# Mutating a nanobody against a carrier domain

The target is a carrier domain-containing protein from the Parcubacteria group: MKDAEVKLRKLLSDILKIAPDTITDDTSPETTESWDSFNGLMIAAELEKTYQVEFTMDEIITTKNVGDIKKNLRNHHIDI

The starting binder is a nanobody: EVQLVESGGGLVQAGGSLRLSCVASGILRSDYLYAWYRQPPGNERDWVATILRGITVYADSVKGRFTVSRDNAKNTLYLQMNSLEPEDTATYYCWDYRRNIWGQGTLVTVSS

In silico complex, binder last:
């Protein structure tokens, strides 16, 4: 598992209060009760801090699941 | 070194409006998450609204009545509260998530 993915799983686990090994690319607000709109914005803020990236507004509002988070990180040159 | 100071609280009648201000002693960062919370008398602190860049999200209890905005030139975050109800009575706090800094709070009392 790449270091960036380990960081992502810990970040999501800490905010969403779910076990890191339950997280898949399909994990989403629809599959995760704790992933409400407040925690969704906290995830975005913590991602920018953790990976030292600045997401566009469009990237934030079009994110539907963890797979999209990984895609956005790759677009910002994170090896994940 | 960075401090947040809320102001604009007071006594207002139900149906009225009030605008709260949160002035930062440092620079408000567009890439930082800021939030408004409130603590009703004798109760826990409840989330009200969050802003990150131009994206705002609101608790269901305040949607359509409250609006968060920011003025970067004044280093000020605002909470516009309309159609106030007695259950909005609380001490309102602003929060800088990245720095984990809270303001001192400003009391809002809504009378019937």
């Amino acid at each position: 598992m790449k270091d960036a993915e380990v960081k992502l799983r810990k970040l999501l686990s800490d905010i969403l209060k779910i076990a890191p090994d339950t997280i898949t690319d399909d994990t989403s607000p629809e599959t995760t009760e704790s992933w409400d709109s407040f925690n969704g914005l906290m995830i975005a803020a913590e991602l920018e801090k953790t990976y030292q990236v600045e997401f566009t507004m469009d990237e934030i509002i079009t994110t539907k699941n963890v797979g999209d988070i990984k895609k956005n990180l790759r677009n910002h040159h994170i090896d994940i | 070194e960075v401090q947040l100071v809320e102001s604009g609280g007071g006594l207002v009648q139900a149906g009225g409006s009030l605008r709260l201000s949160c002035v930062a002693s440092g620079i408000l960062r567009s890439d930082y998450l800021y939030a408004w919370y409130r603590q009703p008398p004798g109760n826990e602190r409840d989330w009200v609204a969050t802003i990150l860049r131009g994206i705002t999200v609101y608790a269901d209890s305040v949607k359509g009545r409250f609006t968060v905005s920011r003025d970067n030139a004044k280093n000020t975050l605002y909470l516009q509260m309309n159609s106030l109800e007695p259950e909005d009575t609380a001490t309102y706090y602003c929060w800088d998530y990245r720095r984990n800094i809270w303001g001192q709070g400003t009391l809002v009392t809504v009378s019937s």

The site is mostly helical. Target F38, L41, M42, A44, A45, M57, I60 and I61 form a nonpolar surface, accompanied by polar S37, acidic E46, E48 and E54, and basic K49. The binder meets it with all three CDR loops and part of its framework. Numbering is sequential along each chain and follows no antibody scheme.

Every structure and binding outcome here is computed rather than measured. Each variant is built on, and compared with, the parent sequence, meaning the best design so far. Mutations are always in the binder.

## The CDR loops and the target's charged residues

Q: Binder L33 in CDR1 rests on target L41, M42 and A45, and R98 in CDR3 lies against target K49. What is the expected binding outcome of L33Y/R98W?

A: Likely much impaired. No reliable pose emerges. Two bulky rings may crowd the helix, but neither can be blamed individually.

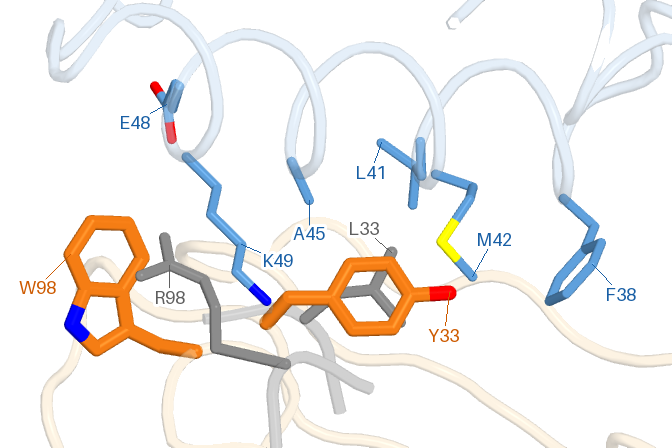
L33Y/R98W near target L41, M42, A45 and K49, with old side chains gray, new ones orange and target residues blue. Each close-up shows one of several predicted models, with close polar atoms joined by dashes; some don't hold up in repeat predictions, and the text doesn't count them.

Q: Binder Y97 touches target M42 and A45 and hydrogen-bonds to E46, while R98 meets target K49. Does Y97W/R98D improve predicted binding?

A: No, it declines sharply. The binder's placement becomes uncertain. Losing the tyrosine hydroxyl and adding an acid near an acidic surface are both possible causes.

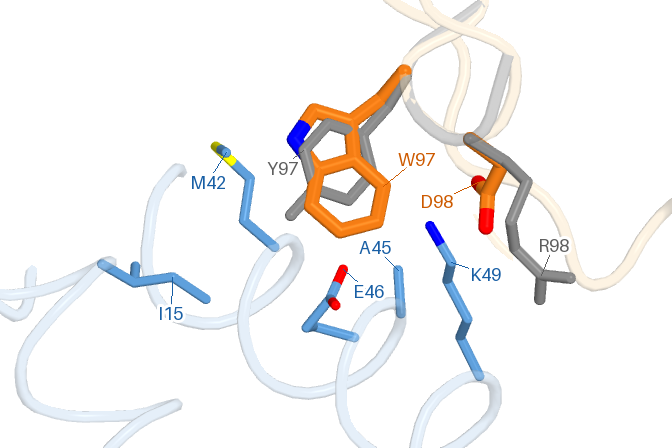
Y97W/R98D laid onto the parent's pose, near target M42, A45, E46 and K49.

Q: In CDR2, R53 forms a salt bridge with target E48 and a hydrogen bond to the target F55 backbone. Binder I55 sits among target L41, M57, I60 and I61. Is predicted binding weaker or stronger with R53P/I55F?

A: Much weaker. There is no trustworthy pose to inspect. Proline cannot form the salt bridge and restricts the loop, while phenylalanine may be too large.

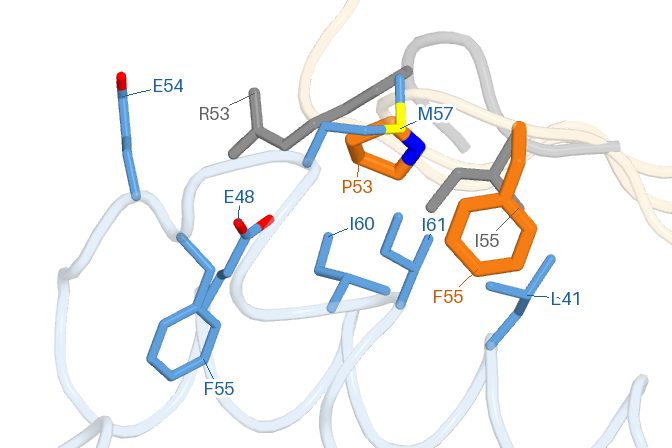
R53P/I55F laid onto the parent's pose, near target L41, E48, F55, M57 and I60.

Q: Binder V57 touches target S37 and L41, and Y97 contacts target M42, A45 and E46. Does V57N/Y97K lose predicted affinity?

A: Yes, a great deal. The complex is no longer modelled with confidence. Both mutations bring more polar groups to nonpolar contacts, which may explain the loss.

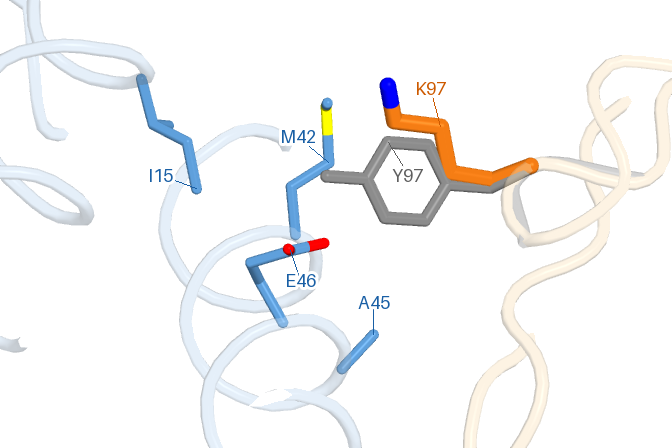
Y97K laid onto the parent's pose, near target M42, A45 and E46.

Q: Binder D31 in CDR1 lies close to the like-charged target E54, and R53 engages target E48 and the F55 backbone. Is D31N/R53K worth pursuing for binding?

A: Yes, it is predicted to bind better, and it becomes the parent sequence. N31 settles against target E54. K53 keeps both of arginine's interactions and also reaches target I60. Relief of repulsion, added packing or both could account for the gain.

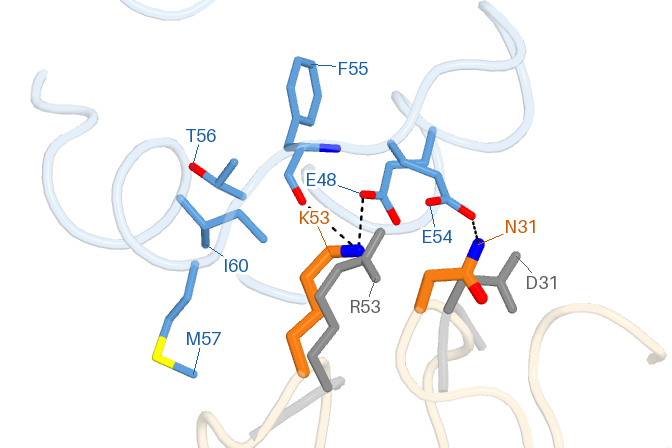
D31N/R53K with target E48, E54, F55 and I60.

Q: Binder L33 covers target L41, M42 and A45, and Y97 hydrogen-bonds to target E46. What binding outcome is expected for L33R/Y97F?

A: Likely far poorer than the parent's. No dependable pose is found. Arginine would put a charge on a nonpolar patch, and phenylalanine lacks the hydroxyl, so either could be costly.

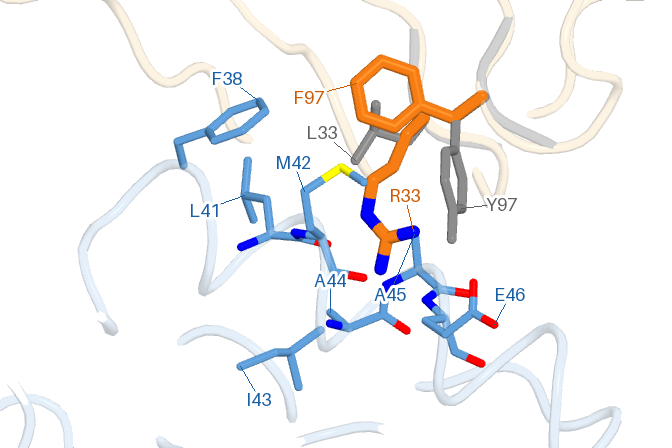
L33R/Y97F laid onto the parent's pose, near target L41, M42, A45 and E46.

Q: Binder N31 rests on target E54, and Y97 on target M42 and A45, with its bond to E46. Does N31K/Y97W improve predicted binding?

A: No, it declines. K31 only grazes target E48 and E54, forming no salt bridge. W97 touches all three of tyrosine's partners but makes no hydrogen bond, a plausible source of the loss.

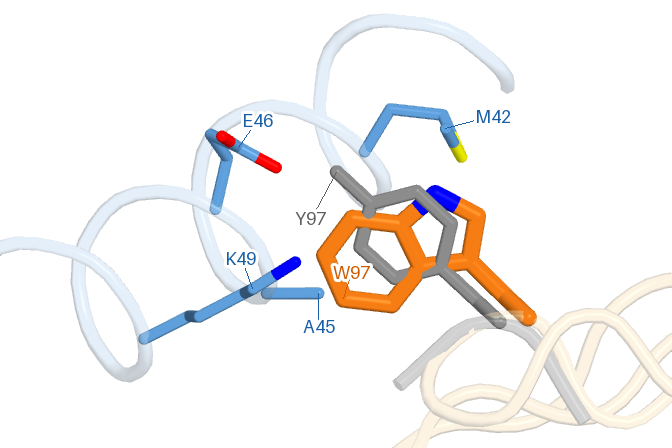
Y97W with target M42, A45 and E46.

Q: Starting from those same contacts, is modelled binding weaker or stronger with N31D/Y97D?

A: Weaker. D31 leaves target E54 and scarcely reaches E48. D97 keeps target M42 but brings negative charge close to E46, and binder K53 loses its hydrogen bond to the target backbone. The acidic surroundings probably disfavor added acids.

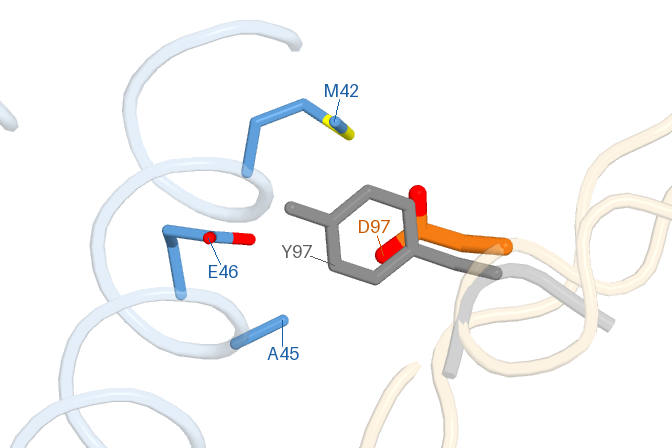
Y97D with target M42, A45 and E46.

## CDR2 and CDR3 along the helical face

Q: In the current parent, binder L52 touches target L41, and V57 touches target S37 and L41. Does L52F/V57A lose predicted affinity?

A: No, it gains, and both mutations join the parent sequence. F52 spreads across target A44, A45 and I60, while A57 retains only S37. Binder N31 loses its packing against target E54. The target's small alanines may leave room for a ring, though the two mutations' contributions cannot be separated.

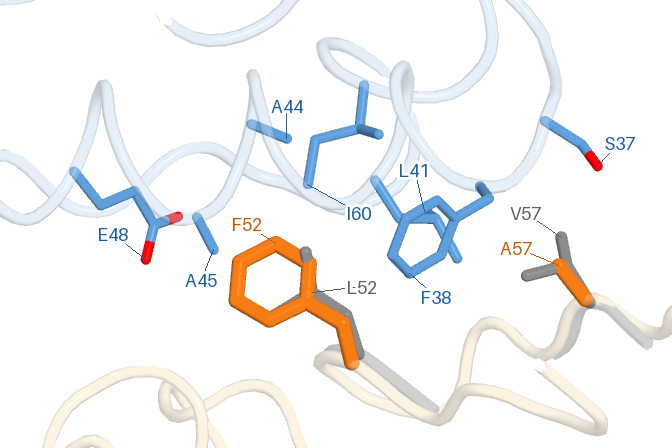
L52F/V57A with target S37, L41, A44, A45 and I60.

Q: Binder K53 now lies against target E48 and I60, forming a salt bridge with E48. Binder R98 touches the like-charged target K49. Is K53R/R98K worth pursuing?

A: No, it is predicted to bind far worse. R53 keeps the salt bridge but loses the packing, K98 still touches target K49, and binder F52 picks up target L41. Both charges are conserved, so side-chain shape probably matters.

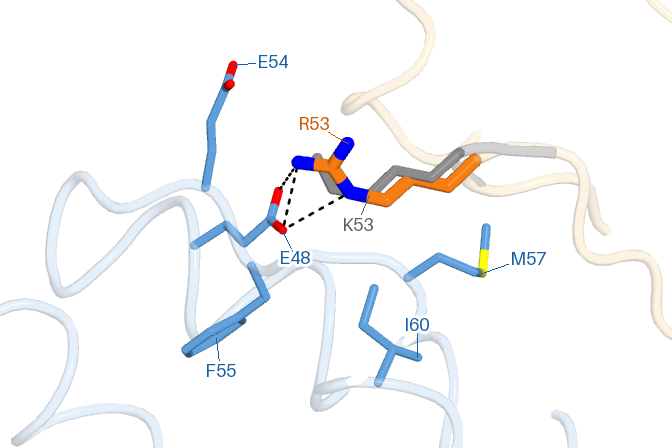
K53R with target E48, F55 and I60.

Q: Binder I55 contacts target L41, M57 and I60, and Y97 hydrogen-bonds to target E46. What is the expected outcome of I55Y/Y97W?

A: Binding is likely much impaired. Y55 adds target I61 and a hydrogen bond to the M57 backbone. However, W97 touches target E46 without bonding to it, and binder K53 loses target I60. The new contacts apparently fail to make up for those lost.

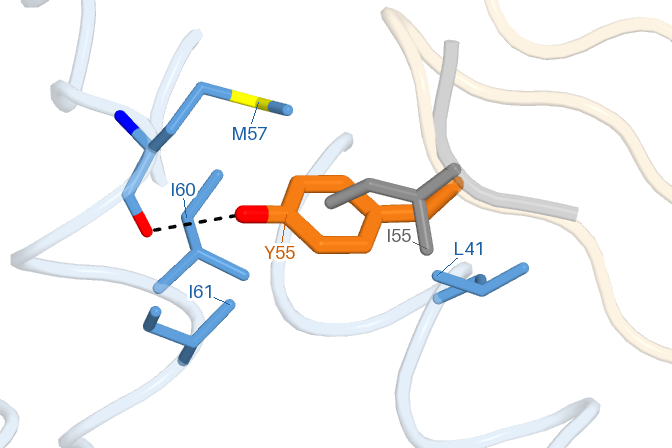
I55Y with target L41, M57, I60 and I61.

Q: Binder Y97 meets target M42, A45 and E46, and R98 sits against target K49. Does Y97F/R98E improve predicted binding?

A: No, it falls steeply. F97 preserves the nonpolar contacts but not the hydrogen bond. E98 hardly reaches target A45 or K49, so the opposite charges form no salt bridge. The missing hydroxyl, the added acid or both may be responsible.

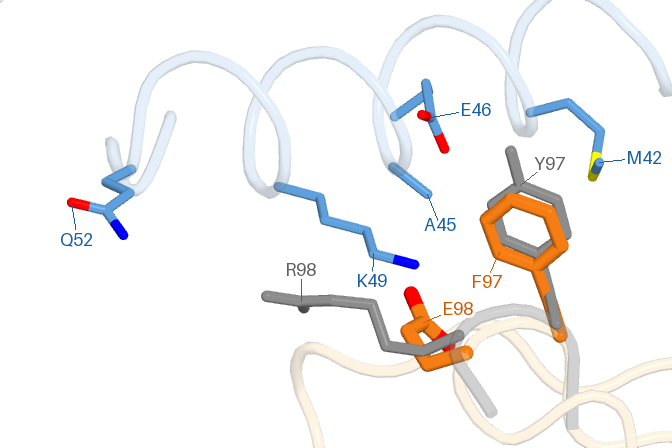
Y97F/R98E with target M42, A45, E46 and K49.

Q: Binder I55 nestles against target L41, M57 and I60, and R98 against target K49. Is predicted binding weaker or stronger with I55L/R98Q?

A: Neither, it is about the same, and the parent sequence stays. L55 keeps its predecessor's contacts and adds target I61, while Q98 only brushes target A45 and K49. Both mutations seem tolerated, although opposing effects could cancel.

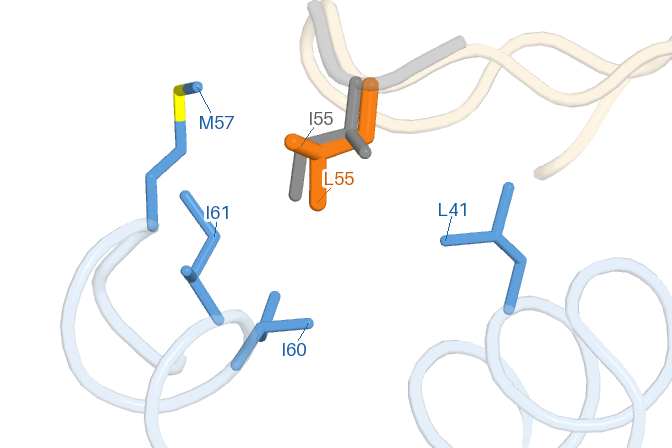
I55L with target L41, M57, I60 and I61.

Q: Binder L33 rests on target L41, M42 and A45, and K53 on target E48 and I60. Does L33M/K53R lose predicted affinity?

A: Yes, heavily. M33 has the same partners as leucine, whereas R53 again keeps the salt bridge without lysine's packing. The repetition casts suspicion on arginine, but methionine may contribute too.

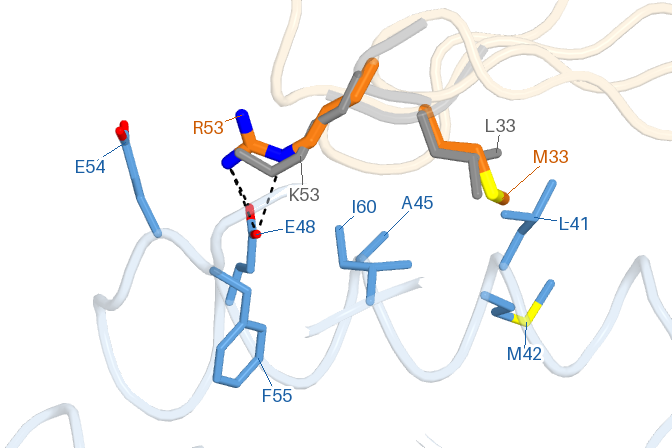
L33M/K53R with target L41, M42, A45, E48 and I60.

## CDR2 and the patch around target M57

Q: Binder K53 pairs with target E48, and I55 covers target L41, M57 and I60. Is K53N/I55R worth pursuing?

A: No, its computed binding is far worse. The binder cannot be placed reliably. Asparagine cannot supply the salt bridge, and arginine probably suits the nonpolar patch poorly.

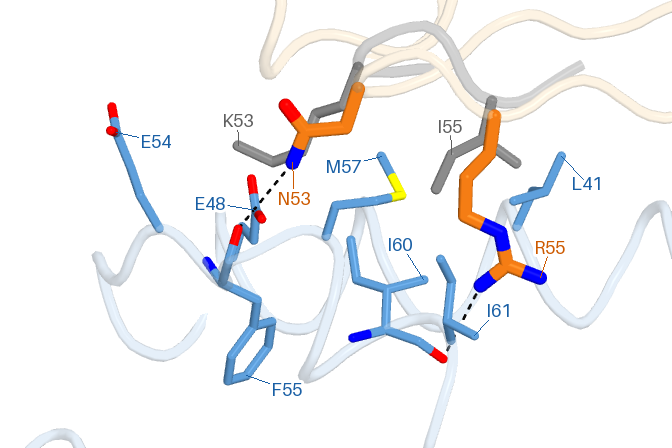
K53N/I55R with target L41, E48, M57 and I60.

Q: Binder F52 spans target A44, A45 and I60, and I55 meets target L41, M57 and I60. What is the expected outcome of F52L/I55Y?

A: Likely a large loss of binding. L52 touches only target L41, Y55 adds target I61, and binder N31 regains target E54. Giving up the ring's packing at 52 may hurt, and tyrosine may fit poorly at 55 despite reaching further.

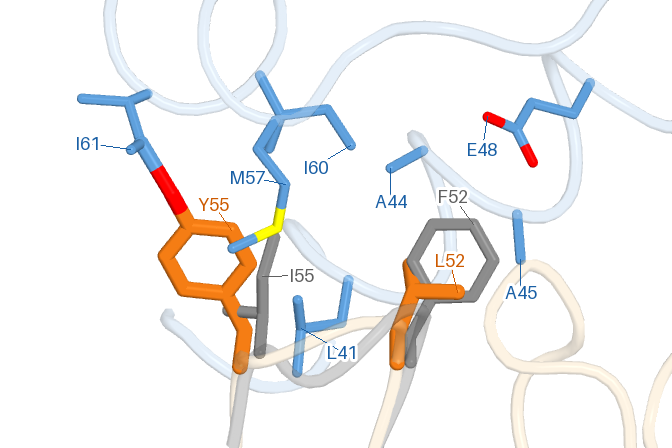
F52L/I55Y with target L41, A44, A45, M57, I60 and I61.

Q: Binder G54 makes only glancing contact with target M57, while I55 rests on target L41, M57 and I60. Does G54Q/I55L improve predicted binding?

A: Yes, it improves, and both mutations are kept. Q54 lies against target M57, L55 retains isoleucine's partners, and binder K53 now reaches M57 too. Fuller coverage of that methionine is a plausible reason. The unchanged outcome with I55L/R98Q hints that glutamine matters, without isolating it.

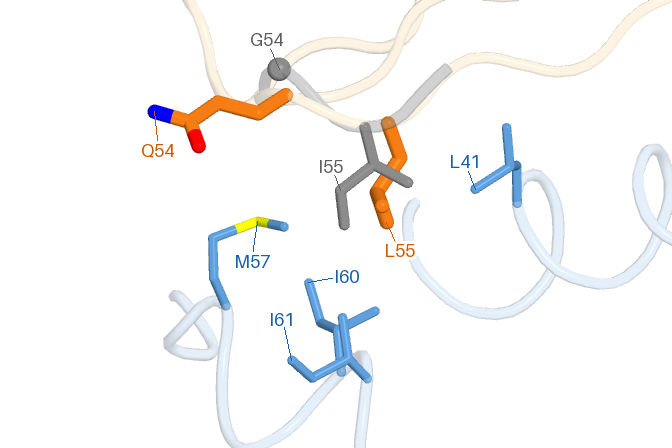
G54Q/I55L with target L41, M57, I60 and I61.

## The whole interface

The best design carries D31N/L52F/R53K/G54Q/I55L/V57A: EVQLVESGGGLVQAGGSLRLSCVASGILRSNYLYAWYRQPPGNERDWVATIFKQLTAYADSVKGRFTVSRDNAKNTLYLQMNSLEPEDTATYYCWDYRRNIWGQGTLVTVSS

It is predicted to bind far better than the starting nanobody, and its interface is modelled with confidence.

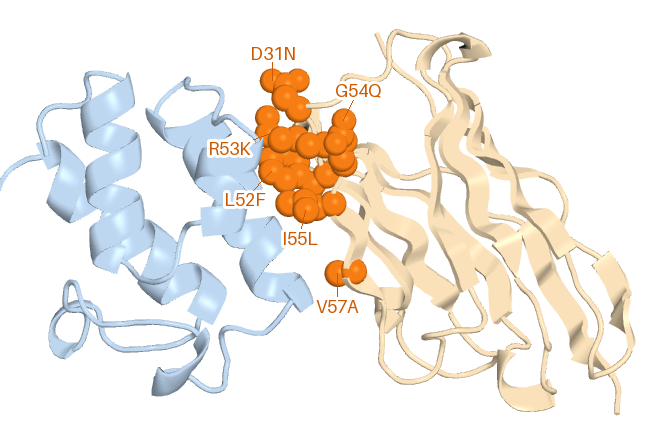
The final complex, with the target pale blue, the binder pale orange and side chains that differ from the start as orange spheres.

The predictions favor a nonpolar center with well-placed polar partners around it, though paired mutations make each residue's role an inference. Binder L33 covers target L41, M42 and A45, supported by binder W47 on target F38, T50 on target L41 and W95 on target M42. In CDR2, the favored combination has phenylalanine at 52 over target A44 and A45, glutamine at 54 against target M57, leucine or isoleucine at 55, and a small alanine at 57.

Each of the site's acids has a favored partner. Neutral binder N31 hydrogen-bonds to target E54 in the final model. Binder K53 pairs with target E48 while lying along M57 and I60. Binder Y97 combines ring packing with a hydrogen bond to target E46, and every variant replacing it fares worse. Position 98 appears to tolerate glutamine as well as arginine.

The predictions disfavor variants with aromatic or charged residues at binder positions 33 and 55, acids at 31, 97 or 98, or substitutes for lysine at 53, even arginine. On this surface, extra contacts from a larger side chain do not guarantee better predicted binding.